Mutations in a minibinder against Aspergillus profilin

The target is profilin from Aspergillus: MSWQDYVDHQLLEQGLAHAAFIGEDLGVWASSKDYNLSREERQAMFDAFQDPNKLYESGLDLAGQHFDPIAADDRIVKVGKENNGAMLVRMKGFIIMGEYGALAPAQAQYFINKVVDHLTAGGY

The starting binder is: NNATRRVGGFLSEGDLIEMMEHAERLFARDAASLKMIKMVLRKIRRAERGGDLSPELRRAIRRFKRLAKPYLRRLAARRAAQ

Folding the sequences together gives this model.
Amino acid sequence: MSWQDYVDHQLLEQGLAHAAFIGEDLGVWASSKDYNLSREERQAMFDAFQDPNKLYESGLDLAGQHFDPIAADDRIVKVGKENNGAMLVRMKGFIIMGEYGALAPAQAQYFINKVVDHLTAGGY
Amino acid sequence: NNATRRVGGFLSEGDLIEMMEHAERLFARDAASLKMIKMVLRKIRRAERGGDLSPELRRAIRRFKRLAKPYLRRLAARRAAQ
């Protein structure tokens, strides 16, 4: 299963509005179509895991939308805004993220966690 | 249910409760910033103005305010001493 197969079939088909896999070199390994995460936005995703206080002060911009911080630790970042939200998960060498859109946050997070569990079992 | 219910502050009750619980864990580790606490309080005030809060959210707000107050006093004392 390719990185793009995870985005397309395990996340977007399940109802998430957007999803992406971002490498530590800021490369986009996979992404939903037309999801424009700028280089600055991708760097901020990694910074949020390293220094959560910056996340709390500034929130996070994703594809030009501003999200408020909800929770952060060294593995999971959750952000929110009106009628939307996102969860980022830190893996070995990359981040998985999903923007929920209209999908209920708990449901979106469930599908992201299933992908994380599958990858973790595979050694990531 | 509470996880999907929207409040007057445009966040779900679940999101707001999670924000408060996360901040409270940071209080225990002396890791919360004044800016973060003020943001959470702003969201709480917006939710309170919208009215019709679940009992769970009301309890979470009471607990958060109770725990945040002494923490804010400690932050203010440290800044005054700097």

All structures here are modeled, and the effects on binding are estimates drawn from them, not experimental measurements.

In the M19I candidate, the predicted interaction with the target is weaker than in the starting design. M19, on the binder's first helix, rests against target I70, but with isoleucine the model finds no reliable placement for the binder. A beta-branched side chain may fit this helical site poorly, though there are no contacts to check that against. The starting design remains the incumbent.

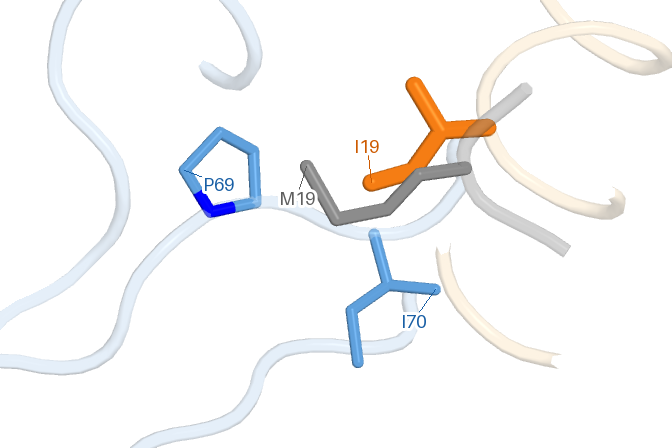
Binder mutation M19I beside target P69 and I70, with the old side chain in gray, the new one in orange and target residues in blue. Here and below, any dashes link polar atoms that lie close in one sampled model; the text goes by what most predictions agree on, which may be fewer bonds.

M39Y likely makes the binder much tighter than the incumbent. On the binder's second helix, M39 lies against target P69. Tyrosine keeps that contact, reaches target Y56 and hydrogen bonds to the P69 backbone. A ring for packing and a hydroxyl for an exposed backbone group plausibly explain the gain. Elsewhere, binder F10 settles onto target D68, I70 and G80, while binder H22 lets go of target Y56. M39Y is carried forward.

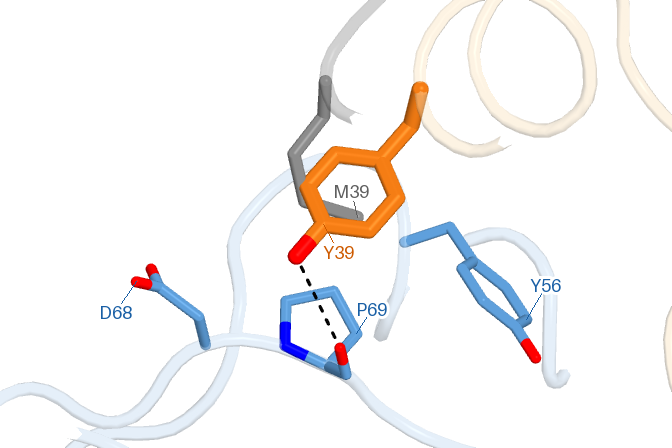
Binder mutation M39Y with target Y56, D68 and P69.

M19A/S33H has no appreciable effect on predicted binding. Binder A19 still touches target I70. In the loop between the binder's helices, S33 hydrogen bonds to target N53 through both side chain and backbone, whereas H33 only grazes it. The binder also shifts on the target. This candidate alone cannot distinguish two neutral mutations from two that cancel, and neither is kept.

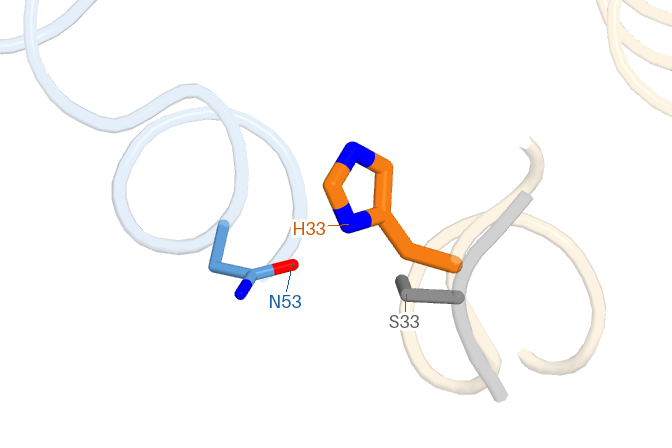
Binder mutation S33H near target N53, with the old binder overlaid on the new pose.

H22Y leaves a much weaker binder in the prediction. H22, on the binder's first helix, sits against target A71, A72 and D73 and hydrogen bonds to D73. Tyrosine reaches target P52 and Y56 but gives up A71 and the hydrogen bond. The larger ring probably cannot reproduce histidine's close, polar fit. The incumbent stays.

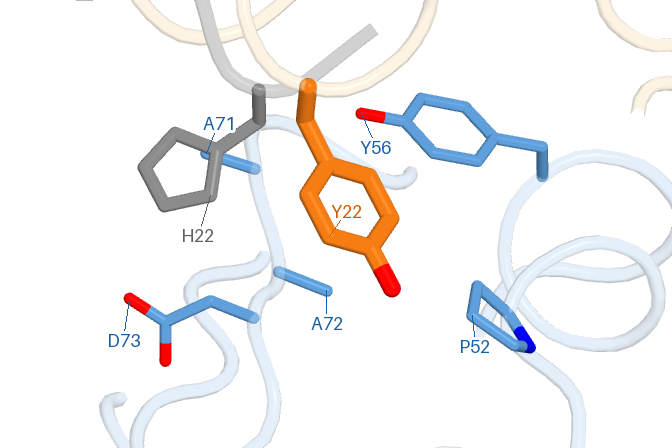
Binder mutation H22Y among target P52, Y56, A71, A72 and D73.

In the R6V/A32E candidate, the modeled interaction is greatly weakened. Both positions lie in binder loops: R6 forms a salt bridge with target E82, and A32 just brushes target N53. The candidate has no dependable bound arrangement. Losing the salt bridge or bringing a carboxylate to the interface edge could each be responsible, and the pair is dropped.

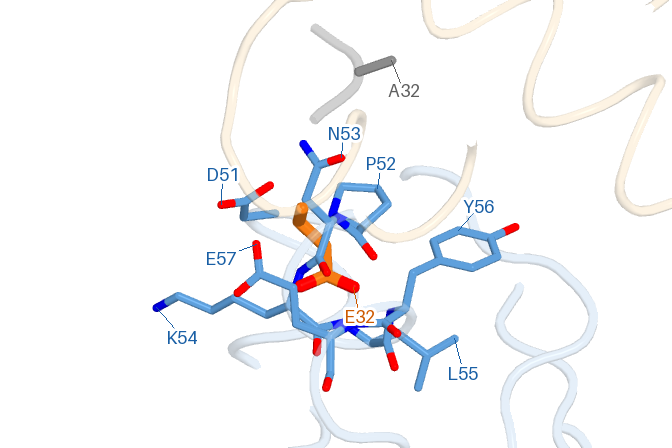
Binder mutation A32E beside target residues D51 through E57, with the candidate overlaid on the earlier design's pose.

E18A/Y39A likely makes the binder far looser than the incumbent. E18, on the binder's first helix, touches target A71 and forms a salt bridge with target K78, while binder Y39 engages target Y56 and P69. The alanines scarcely reach the target. The earlier gain from M39Y suggests that removing tyrosine is costly, but the share due to E18A is unknown. Neither is kept.

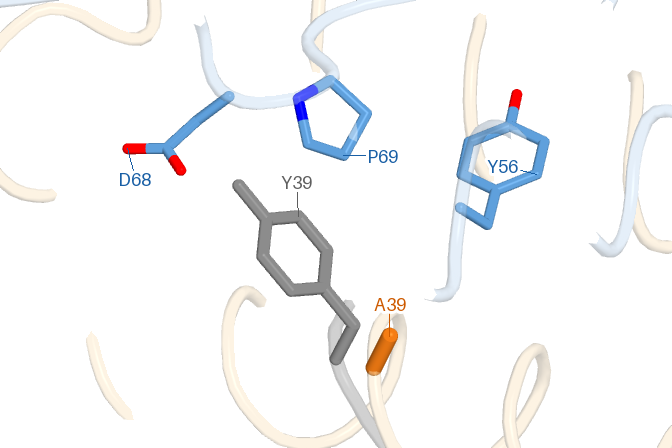
Binder mutation Y39A with target Y56, D68 and P69.

H22S/M36F sharply weakens predicted binding. Binder S22 hydrogen bonds to the backbone of target A72 but loses histidine's packing and its bond to target D73. On the binder's second helix, F36 contacts target Y56, as M36 does. The lost packing at position 22 is a plausible cause, although a poor fit of phenylalanine cannot be excluded. The incumbent is unchanged.

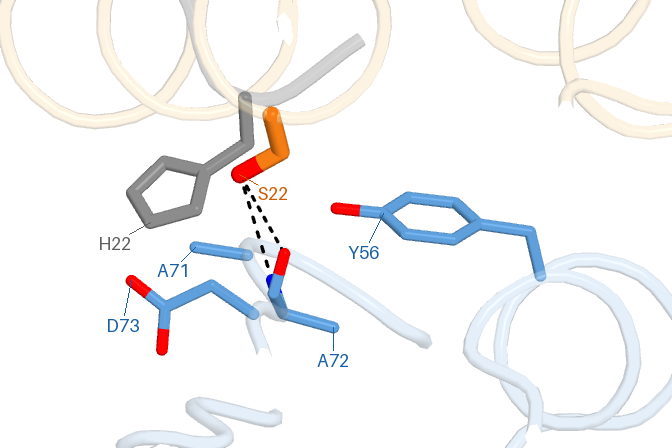
Binder mutation H22S with target Y56, A71, A72 and D73.

M19A on its own leaves a binder that is expected to be stronger. Alanine retains the contact with target I70, and the binder repositions: its L11 gains target G80, its E18 gains target I70, and its H22 hydrogen bonds to the backbone of target A72. Binder R6 loses its salt bridge, and binder F10 leaves target D68 and I70. The benefit may come from this reseating. Since M19A/S33H gives no gain, S33H appears to carry a cost. M19A joins M39Y in the incumbent.

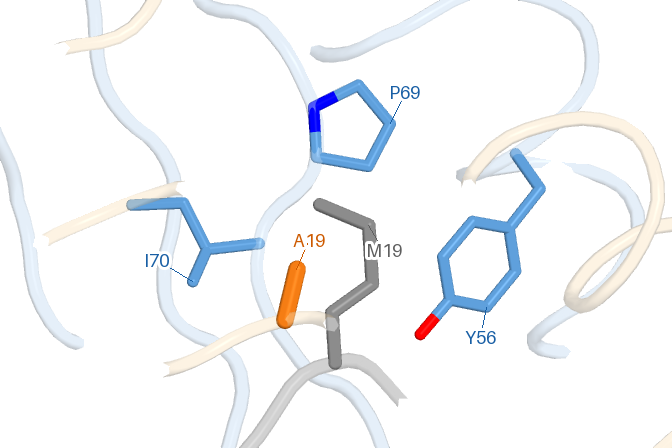
Binder mutation M19A with target Y56, P69 and I70.

In the F10G/K35I candidate, the computed interaction is strengthened. Binder loop residue F10 now hardly meets target E82, whereas G10 forms a backbone-to-backbone hydrogen bond with it. On the binder's second helix, I35 keeps lysine's contacts with target N53 and E57 but loses the salt bridge to E57. The new backbone bond could explain the gain, though this candidate does not separate the mutations. Both are carried forward.

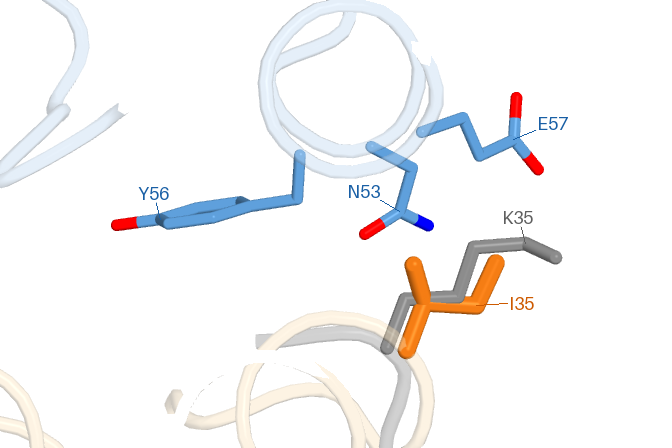
Binder mutation K35I with target N53, Y56 and E57.

The reversion I35K likely makes the binder neither tighter nor looser. Lysine restores the salt bridge to target E57, and both side chains lie against target N53 and E57. An exposed ion pair may earn little in competition with water. The result points to F10G as the main source of the preceding gain. The incumbent keeps I35.

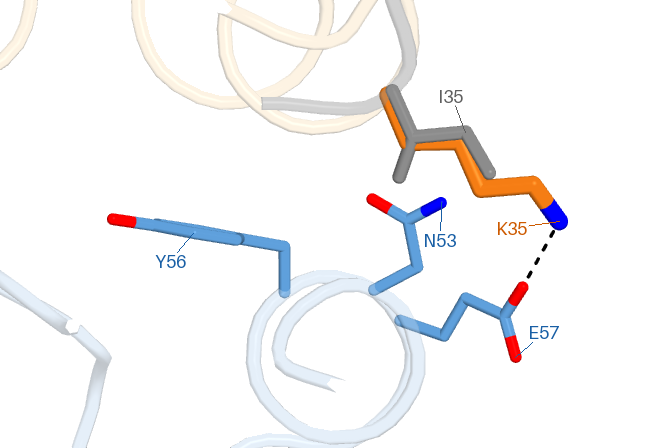
Binder mutation I35K with target N53, Y56 and E57.

K43L has essentially no effect on modeled binding. K43, on the binder's second helix, touches target D68 and forms a salt bridge with it, while leucine makes no consistent contact with the target. This ion pair also seems dispensable. The incumbent retains K43.

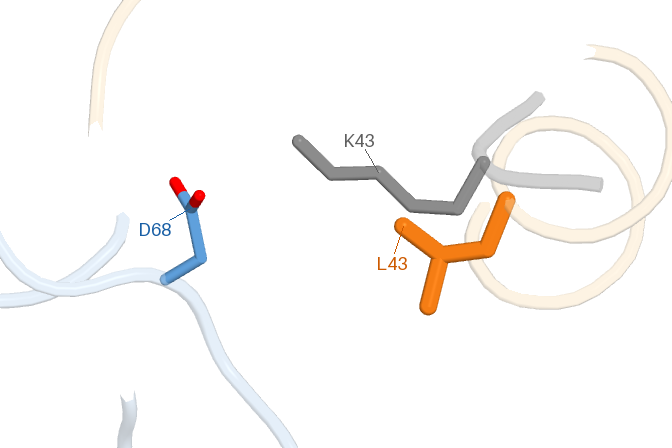
Binder mutation K43L near target D68.

G10E leaves an equally good binder by prediction. Glutamate preserves the backbone hydrogen bond to target E82 while placing its negative charge near target D68. Any repulsion seems minor, perhaps because a loop side chain can turn toward solvent. The mutation is not kept.

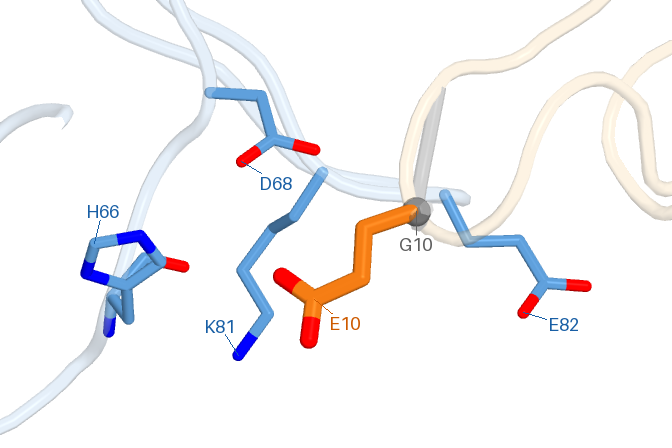
Binder mutation G10E with target H66, D68, K81 and E82.

In the R6Q/A19L candidate, the predicted interaction is preserved. Binder Q6 largely loses arginine's contact with target E82, binder L19 rests on target I70 as alanine does, and binder H22 gains a hydrogen bond to target Y56. Unless the mutations offset each other, position 19 has room for leucine, so small size alone is unlikely to explain its preferences. The incumbent stands.

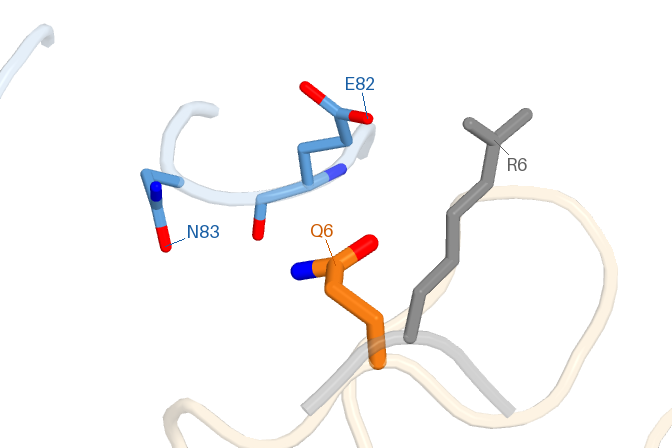
Binder mutation R6Q beside target E82 and N83.

M36D likely makes the binder much looser. Binder M36 packs against target Y56, and aspartate trades that packing for a hydrogen bond. The binder moves, breaking the bonds from its G10 to target E82 and from its S33 to target N53, and bringing its R25 near the like charge of target K78. A short, charged side chain is probably a poor substitute for nonpolar cover on the aromatic ring. M36 stays.

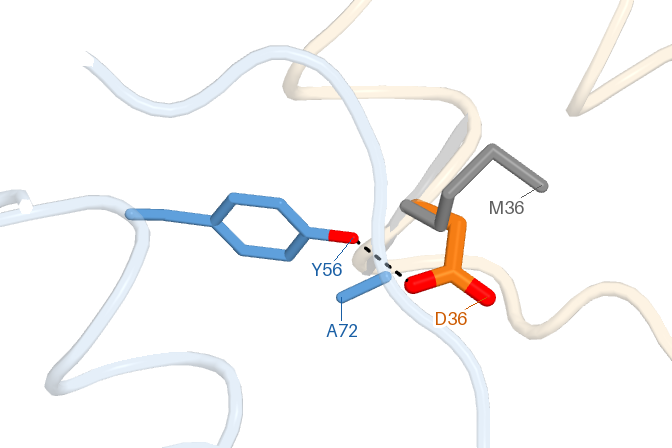
Binder mutation M36D with target Y56 and A72, with the old binder overlaid on the new pose.

G10Y has no clear effect on computed binding. Like glycine and glutamate, tyrosine holds the backbone hydrogen bond to target E82, suggesting that this bond matters more than the side chain. The contacts do not explain why the similar phenylalanine lacks it in the earlier incumbent. The binder keeps G10.

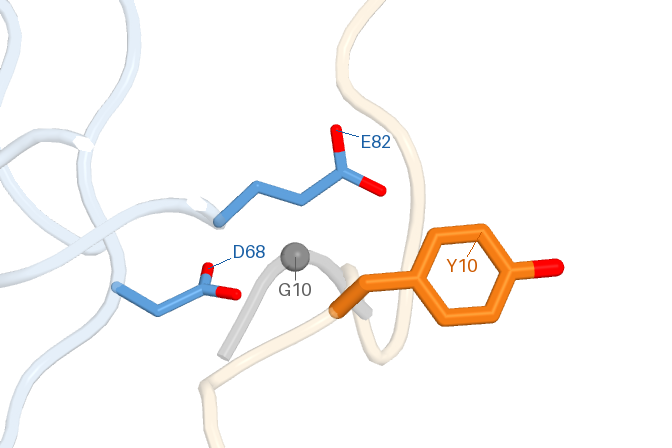
Binder mutation G10Y with target D68 and E82.

G8M leaves the binder about as good as before in the model. Binder loop residue G8 only skims target D68, and methionine finds no lasting contact, so the position seems peripheral. The mutation is not carried forward.

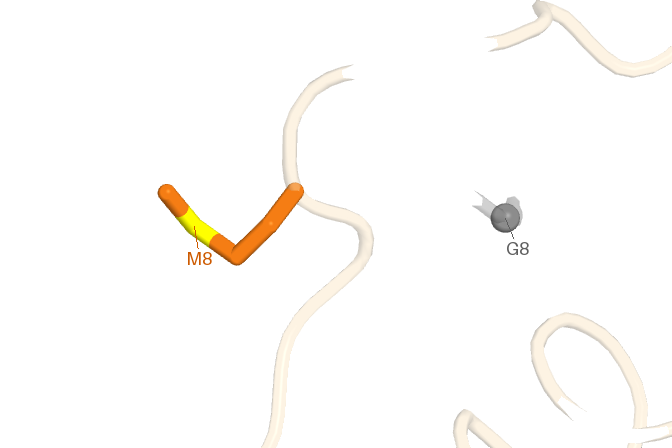
Binder mutation G8M, with the old binder overlaid on the new pose and no target residue close enough to draw.

The best design of the series is F10G/M19A/K35I/M39Y, with a confidently modeled interface and far better predicted binding than the start. Its sequence is: NNATRRVGGGLSEGDLIEAMEHAERLFARDAASLIMIKYVLRKIRRAERGGDLSPELRRAIRRFKRLAKPYLRRLAARRAAQ

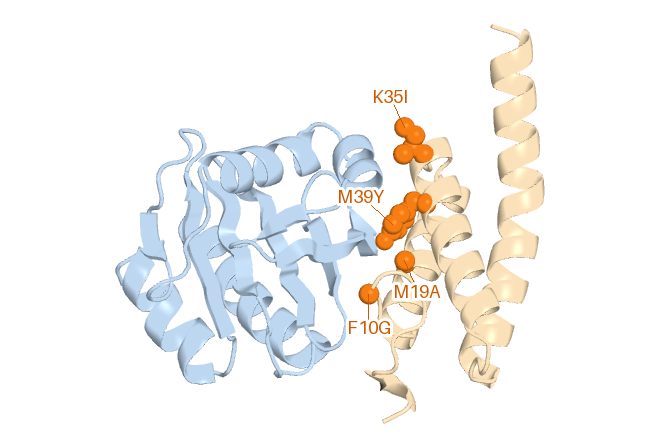
The final complex, with the target in pale blue, the binder in pale orange and the side chains that differ from the start as orange spheres.

The predictions favor a binder that covers target Y56 and the strand from target P69 to A72. On the binder's second helix, that means tyrosine at 39, which combines packing with a hydrogen bond to the target backbone, and a nonpolar side chain such as methionine at 36. On its first helix, they favor histidine at 22 against target A71 and A72, and alanine, or possibly leucine, at 19 against target I70. Binder L11, D15 and E18 also surround I70, and E18 pairs with target K78, though their separate contributions are untested.

In the binder's loops, the models prefer serine at 33 for target N53 and a backbone at 10 that can hydrogen bond to target E82. The salt bridges from binder positions 35 and 43 appear optional. The substitutions to avoid, on these predictions, are isoleucine at 19, tyrosine at 22, aspartate at 36 and probably histidine at 33, along with the combinations R6V/A32E, E18A/Y39A and H22S/M36F.